# Minibinder design review: DSP-PTPase phosphatase

The target is the DSP-PTPase phosphatase fused to NAD+ kinase domain-containing protein from Campylobacterales.

Target sequence, possibly a single domain: MEMETILNYIKINDNISTAGQPKEAELELLTKDRFEVVINLALSNATNALDNEDKIVSTLGMTYIHLPVDFEYPTKDDLKLFLTLLSSLEDKKVFVHCAKNYRVSAFMYVYHKYFLKTPFDEIDLSLIEEWGPSPIWQDIMKIGFKELS

Starting binder sequence: NKEVKKEIRKFLKAMKKMLKKYKDNPFMISIIKFDAEEFIEENKDDISEDEELMELAEEIIELI

Predicted complex (target, then binder):
């Protein structure tokens, strides 16, 4: 029962971890590891979506935030909202997931660049490389700092 | 400023490393290329004042 067994789990830093869809029992691991907020970017109709995730997370004492991002039609506004939300939670321990950690990894690439200022060669790109983002997702990841401002 | 140039050198070296790592992966190159070009343009005044930073920037442009 380790956090690292959650689907496509990535630890970003001490306060942020990302993954694919956790199972119900895996959400209980988050409380033991002192997570405070769960952000879900998946649509509720994903094949691995967890029914009543909002109730489960809330009953465990965490804040649940659902920001659905359409995998086929992501927008830069989706990205901007996510970045604003995550940066507003910098003093909280946050778990961010979608179905497979593809959407989240793309958004986190931008967060690494402009908010965390992670050195380029320390960003975990393994899921991005494995996934091979479509052109629309590549455009999302290529947002410049001026466009974010 | 000496601290700013130190951070620029760190980023340019990291970008060069990543461009070399992914040189045969067009979609990864496309993403990294955009970021490298934007960073070089944003810091062009500081880079142009330092021969080592100019050389790093030129190497990165050649890899793109």

All structures and binding effects described here are computed, and confirming them would take experiments.

## 1. Binder position 34

The mutant with asparagine in place of Phe34 is predicted to associate with the target about as readily as the starting design. On the binder's second helix, phenylalanine lies against target Lys142, Ile143 and Gly144. Asparagine reaches only Lys142 but hydrogen-bonds to its backbone, which may offset the lost packing. Phe34 stays.

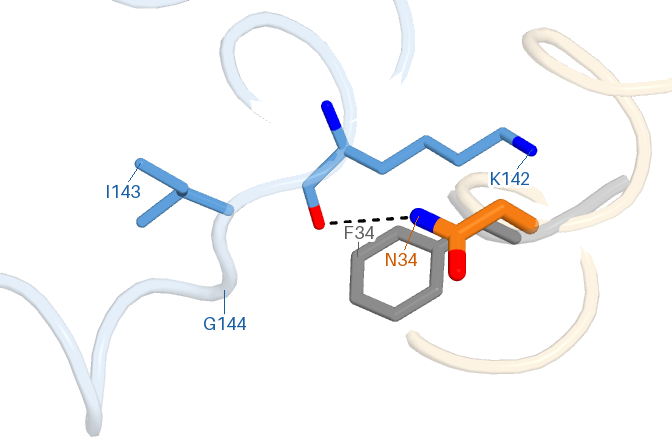
Asparagine (orange) in place of binder Phe34 (gray), with target Lys142, Ile143 and Gly144 (blue). These views use one predicted model apiece and draw its polar contacts as dashes; the text goes by what most predictions agree on, which may be fewer bonds.

## 2. Binder position 11

Against the target, histidine in place of Phe11 makes for a better predicted binder. The phenylalanine, on the first helix, has no lasting target contact, and histidine only grazes target Phe120, so the contacts do not explain the gain. His11 is carried forward.

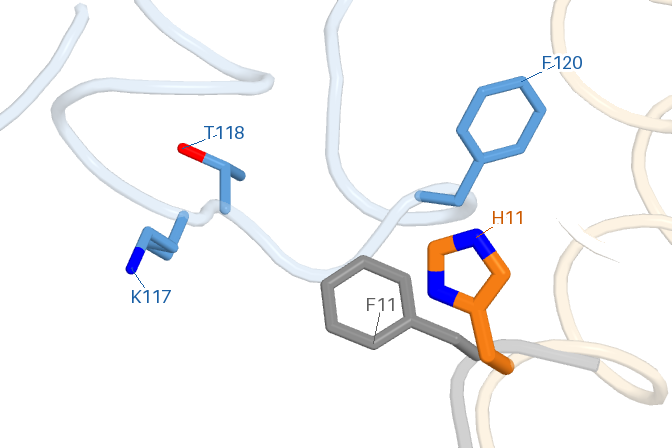
Histidine in place of binder Phe11, near target Lys117, Thr118 and Phe120.

## 3. Binder positions 18 and 35

With serine in place of Met18 and proline in place of Asp35, predicted binding worsens. Serine gives up most of methionine's packing against target Phe120, Asp121 and Leu125. Proline loses aspartate's hydrogen bond to target Tyr109 and salt bridge to Lys113, and may distort the second helix. Either mutation could be responsible, and neither is kept.

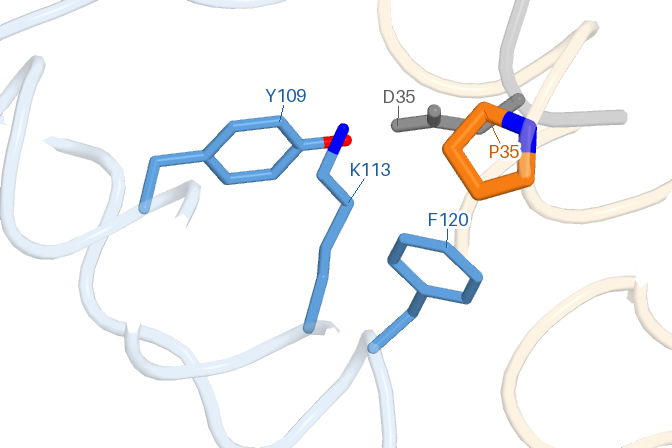
Proline in place of binder Asp35, with target Tyr109, Lys113 and Phe120.

## 4. Binder position 34

The mutant with asparagine in place of Phe34, now alongside His11, is expected to associate about as readily as the best design so far. Asparagine again hydrogen-bonds to the backbone of target Lys142 and lets go of Gly144, apparently an even trade. It is not adopted.

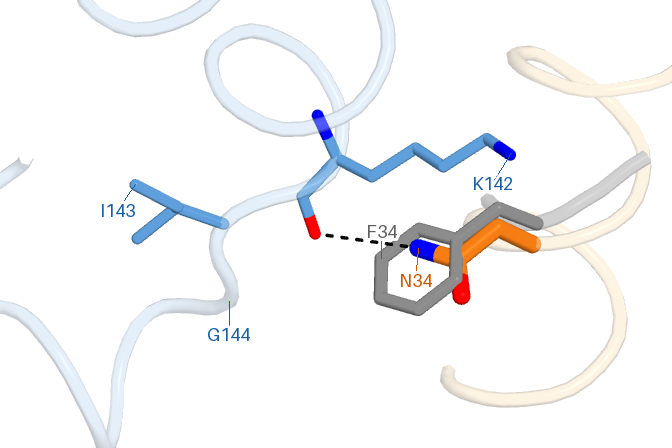
Asparagine in place of binder Phe34, beside target Lys142, Ile143 and Gly144.

## 5. Binder position 15

Phenylalanine in place of Met15 makes for a far better predicted binder. Both side chains reach from the first helix to target Phe120, but a rigid aromatic ring may fit it more snugly. Nearby, binder Lys10 gains contact with target Pro119 and a salt bridge to Glu122, while binder His11 gains a hydrogen bond to the backbone of target Lys117. Phe15 is carried forward.

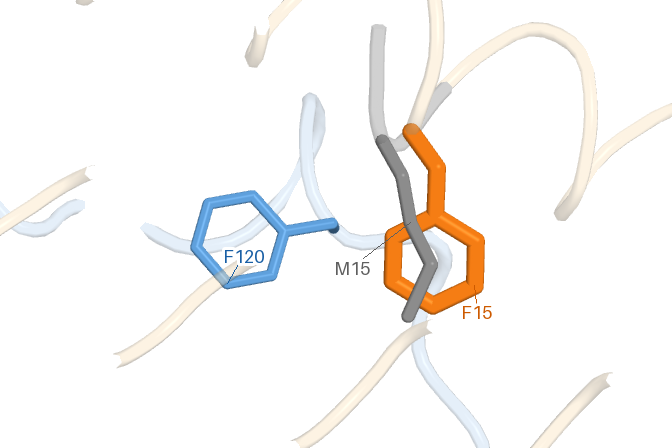
Phenylalanine in place of binder Met15, with target Phe120.

## 6. Binder position 32

The mutation here is methionine in place of Ile32, and computed binding worsens. Both residues touch target Phe120 from the second helix, but neighbouring binder Ile31 loses its contact with that ring. A flexible chain may support this patch less well than compact isoleucine, which stays.

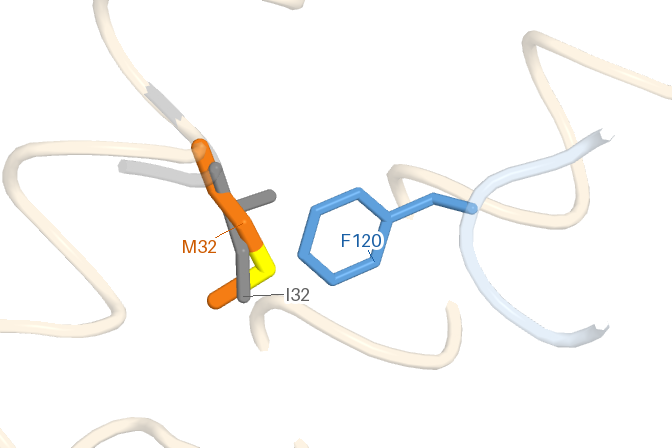
Methionine in place of binder Ile32, with target Phe120.

## 7. Binder position 17

The mutant with leucine in place of Lys17 is predicted to associate about as readily as the best design so far. Lysine forms a salt bridge with target Asp121, which leucine merely brushes, suggesting that this charge pair contributes little. Lys17 stays.

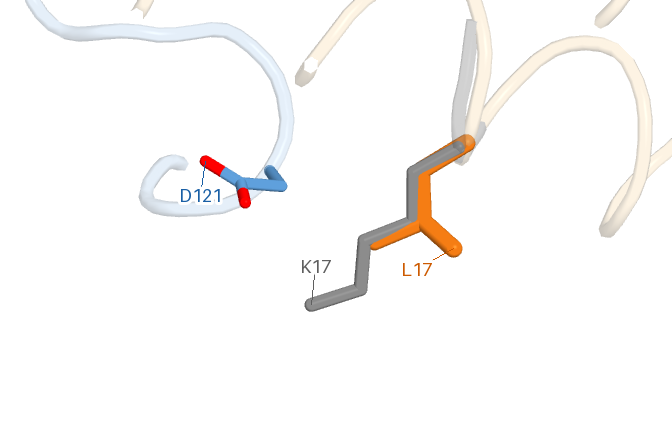
Leucine in place of binder Lys17, with target Asp121.

## 8. Binder positions 10 and 22

Glutamine in place of Lys10 and glycine in place of Tyr22 make for a worse predicted binder. Glutamine still meets target Pro119 but cannot form the salt bridge to Glu122. Glycine removes tyrosine's packing and hydrogen bond with target Glu129, although binder Lys23 now pairs with that glutamate. The effects cannot be separated, and both mutations are dropped.

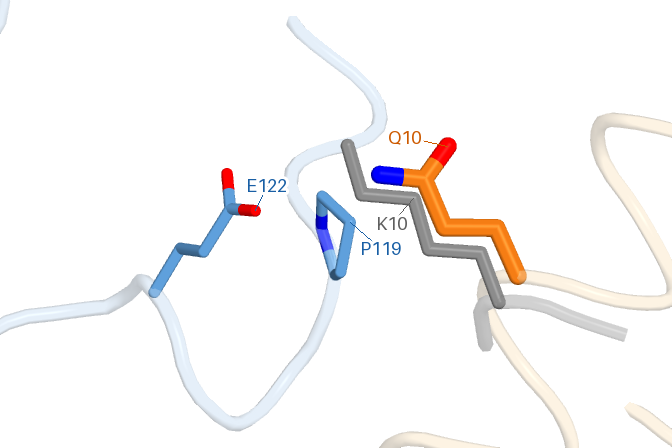
Glutamine in place of binder Lys10, with target Pro119 and Glu122.

## 9. Binder position 14

With leucine in place of Ala14, modelled binding worsens sharply. Alanine sits against target Pro119 and Asp121, whereas leucine meets only Asp121. Binder Lys10 also loses target Pro119 and Glu122, and binder His11 loses its hydrogen bond. The added bulk probably pushes the first helix off this target loop. Ala14 stays.

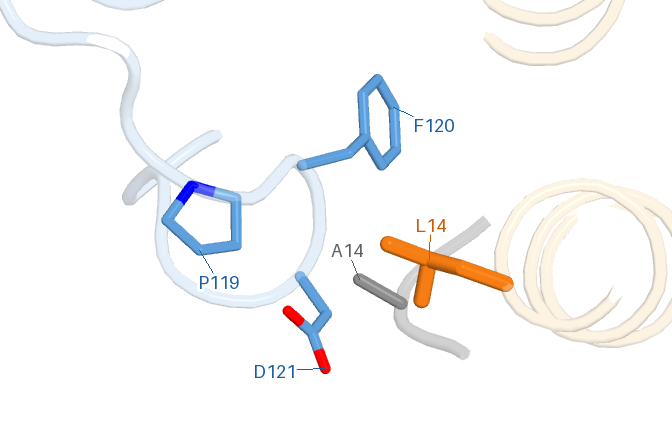
Leucine in place of binder Ala14, with target Pro119, Phe120 and Asp121.

## 10. Binder positions 11 and 35

The mutant with phenylalanine in place of His11 and glutamate in place of Asp35 is predicted to associate far less readily than the best design so far. Phenylalanine lies along target Lys117, Thr118 and Pro119 but cannot make histidine's hydrogen bond. Glutamate keeps the bond to target Tyr109 and adds a salt bridge to Lys113. The lost histidine bond is a plausible cause, though neither mutation is isolated. Both are dropped.

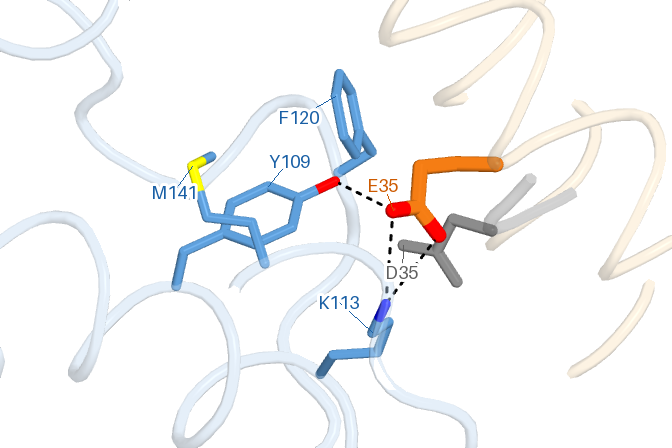
Glutamate in place of binder Asp35, with target Tyr109, Lys113, Phe120 and Met141.

## 11. Binder position 7

Isoleucine in place of Glu7 makes for essentially unchanged predicted binding. Glutamate only skims target Lys117 and isoleucine finds no consistent partner, as might be expected at the edge of the interface. Glu7 stays.

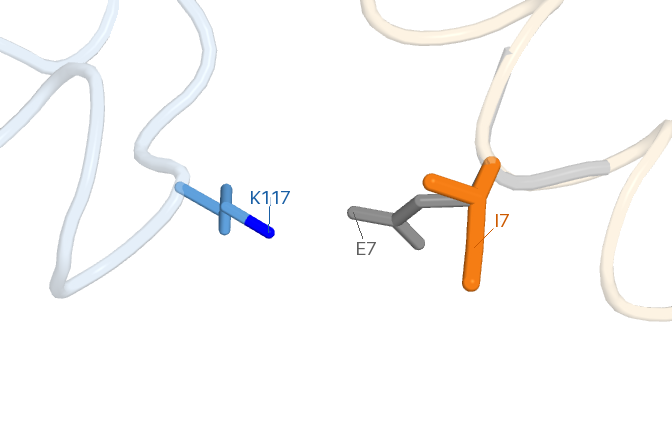
Isoleucine in place of binder Glu7, near target Lys117.

## 12. Binder positions 7 and 11

Here the mutations are tryptophan in place of Glu7 and glutamine in place of His11, and computed binding worsens greatly. Tryptophan rests against target Lys117. Glutamine keeps the contact with target Pro119 but hydrogen-bonds to the backbone of Phe120 instead of Lys117. Either the new bulk or the redirected bond could unsettle the fit, and neither mutation is kept.

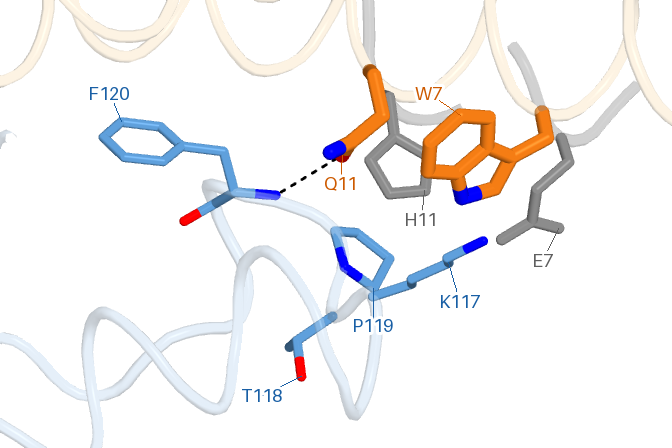
Tryptophan and glutamine in place of binder Glu7 and His11, with target Lys117 through Phe120.

## 13. Binder positions 30 and 32

The mutant with lysine in place of Ser30 and tyrosine in place of Ile32 is expected to associate far less readily than the best design so far. Lysine hydrogen-bonds to target Gln138, whereas serine bonds to Lys142. Tyrosine still touches target Phe120, but binder Ile31 no longer does, perhaps through crowding. Either mutation may contribute, and both are dropped.

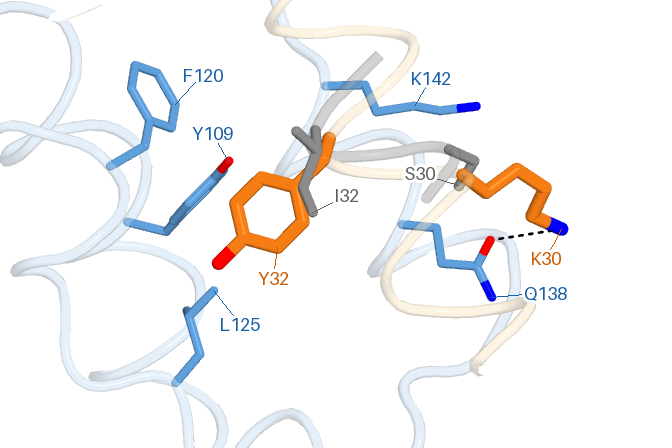
Lysine and tyrosine in place of binder Ser30 and Ile32, with target Tyr109, Phe120, Leu125, Gln138 and Lys142.

## 14. Binder position 32

Against the target, leucine in place of Ile32 makes for a worse predicted binder. Contact with target Phe120 persists, and binder Met28 joins it, so the contacts offer no clear explanation. Isoleucine's branching close to the backbone may matter. Ile32 stays.

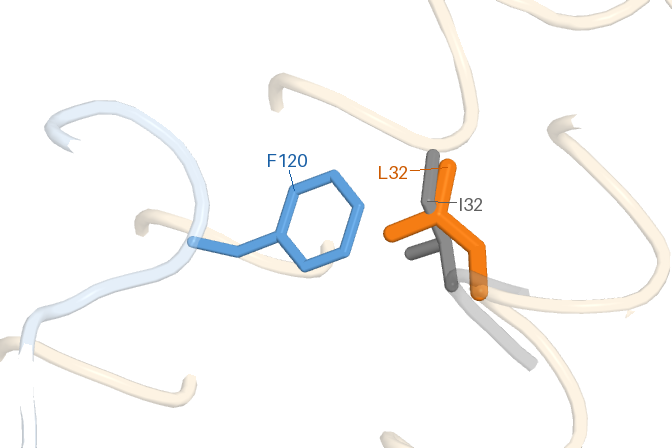
Leucine in place of binder Ile32, with target Phe120.

## 15. Binder position 32

With serine in place of Ile32, modelled binding worsens. Serine still touches target Phe120 but offers it little nonpolar surface. Since methionine and leucine also fall short, this position seems to need isoleucine's shape as well as its hydrophobicity. Serine is not kept.

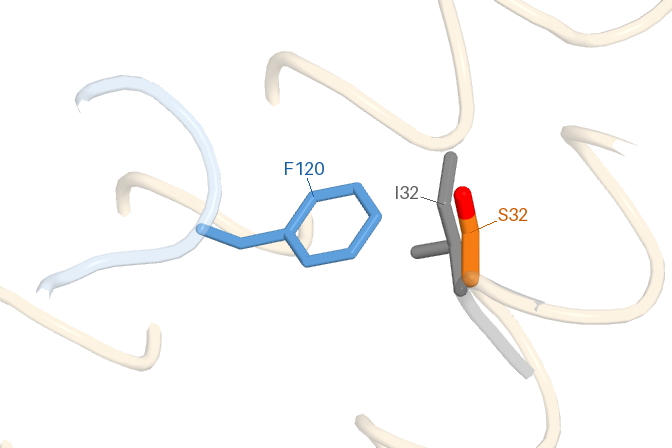
Serine in place of binder Ile32, with target Phe120.

## 16. Binder positions 27 and 34

The mutant with methionine in place of Phe27 and asparagine in place of Phe34 is predicted to associate more readily than the best design so far. On the second helix, methionine keeps target Pro133 and Gln138 but loses Ile128, while asparagine retains only Lys142. Binder Asp35 gains contact with target Phe120, though these shifts do not clearly explain the result. Asn34 alone is about neutral in earlier designs, which points to Met27 or the combination. Both are carried forward.

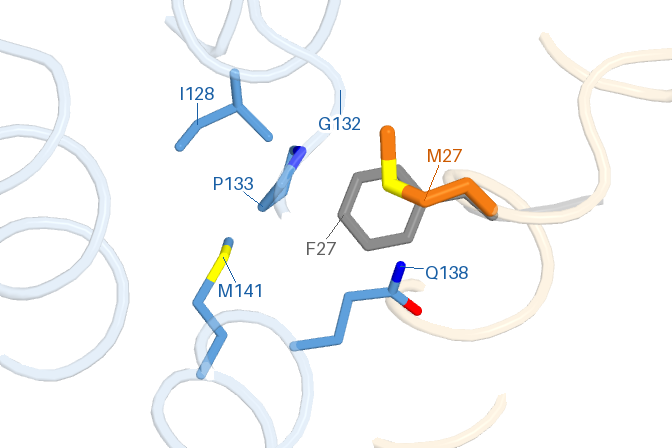
Methionine in place of binder Phe27, with target Ile128, Gly132, Pro133, Gln138 and Met141.

## 17. Binder position 11

Methionine in place of His11 makes for a far worse predicted binder. It settles against target Phe120, giving up Pro119 and the hydrogen bond to the Lys117 backbone. Binder Lys10 also loses its salt bridge to target Glu122, suggesting that histidine helps align the helix with this loop. His11 stays.

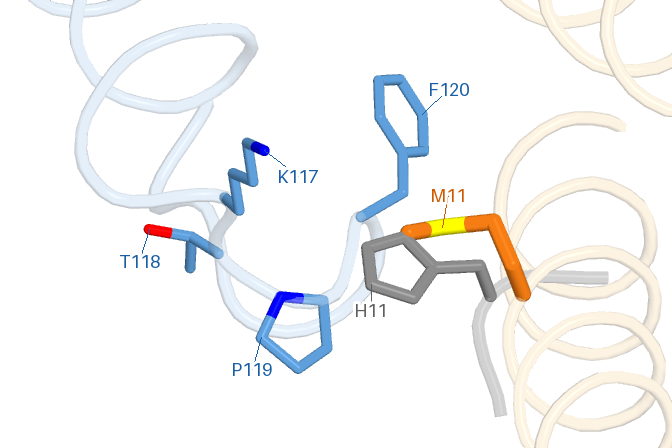
Methionine in place of binder His11, with target Lys117 through Phe120.

## The resulting design and the target's preferences

The best design overall is mutant 16, which carries His11, Phe15, Met27 and Asn34 and is predicted to bind far better than the starting design.

Final binder sequence: NKEVKKEIRKHLKAFKKMLKKYKDNPMMISIIKNDAEEFIEENKDDISEDEELMELAEEIIELI

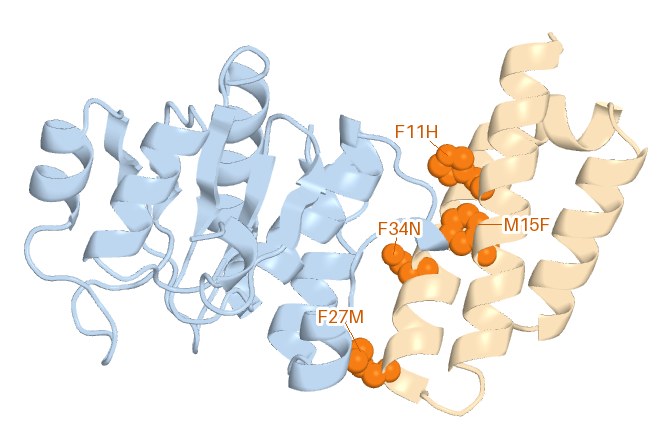
The final complex, with the target pale blue, the binder pale orange and side chains that differ from the start as orange spheres.

The predictions favor a close nonpolar fit around target Phe120, supplied by binder Phe15, Met18, Ile31 and Ile32. On the binder's first helix they favor an aromatic ring at 15, a small residue at 14, and histidine at 11 to bond with the backbone of target Lys117. On the second they favor isoleucine at 32, and methionine at 27 together with asparagine at 34.

Binder Lys10, Tyr22, Ser30 and Asp35 make polar links to target Glu122, Glu129, Lys142 and Tyr109, respectively. These look worth keeping, although the evidence for them, as for binder Met18, comes only from double mutants. Binder positions 7, 17 and 34 tolerate the single mutations tried.

The predictions argue against bulk at binder position 14, against exchanging His11's hydrogen bond for nonpolar contact, and against replacing Ile32, even with leucine.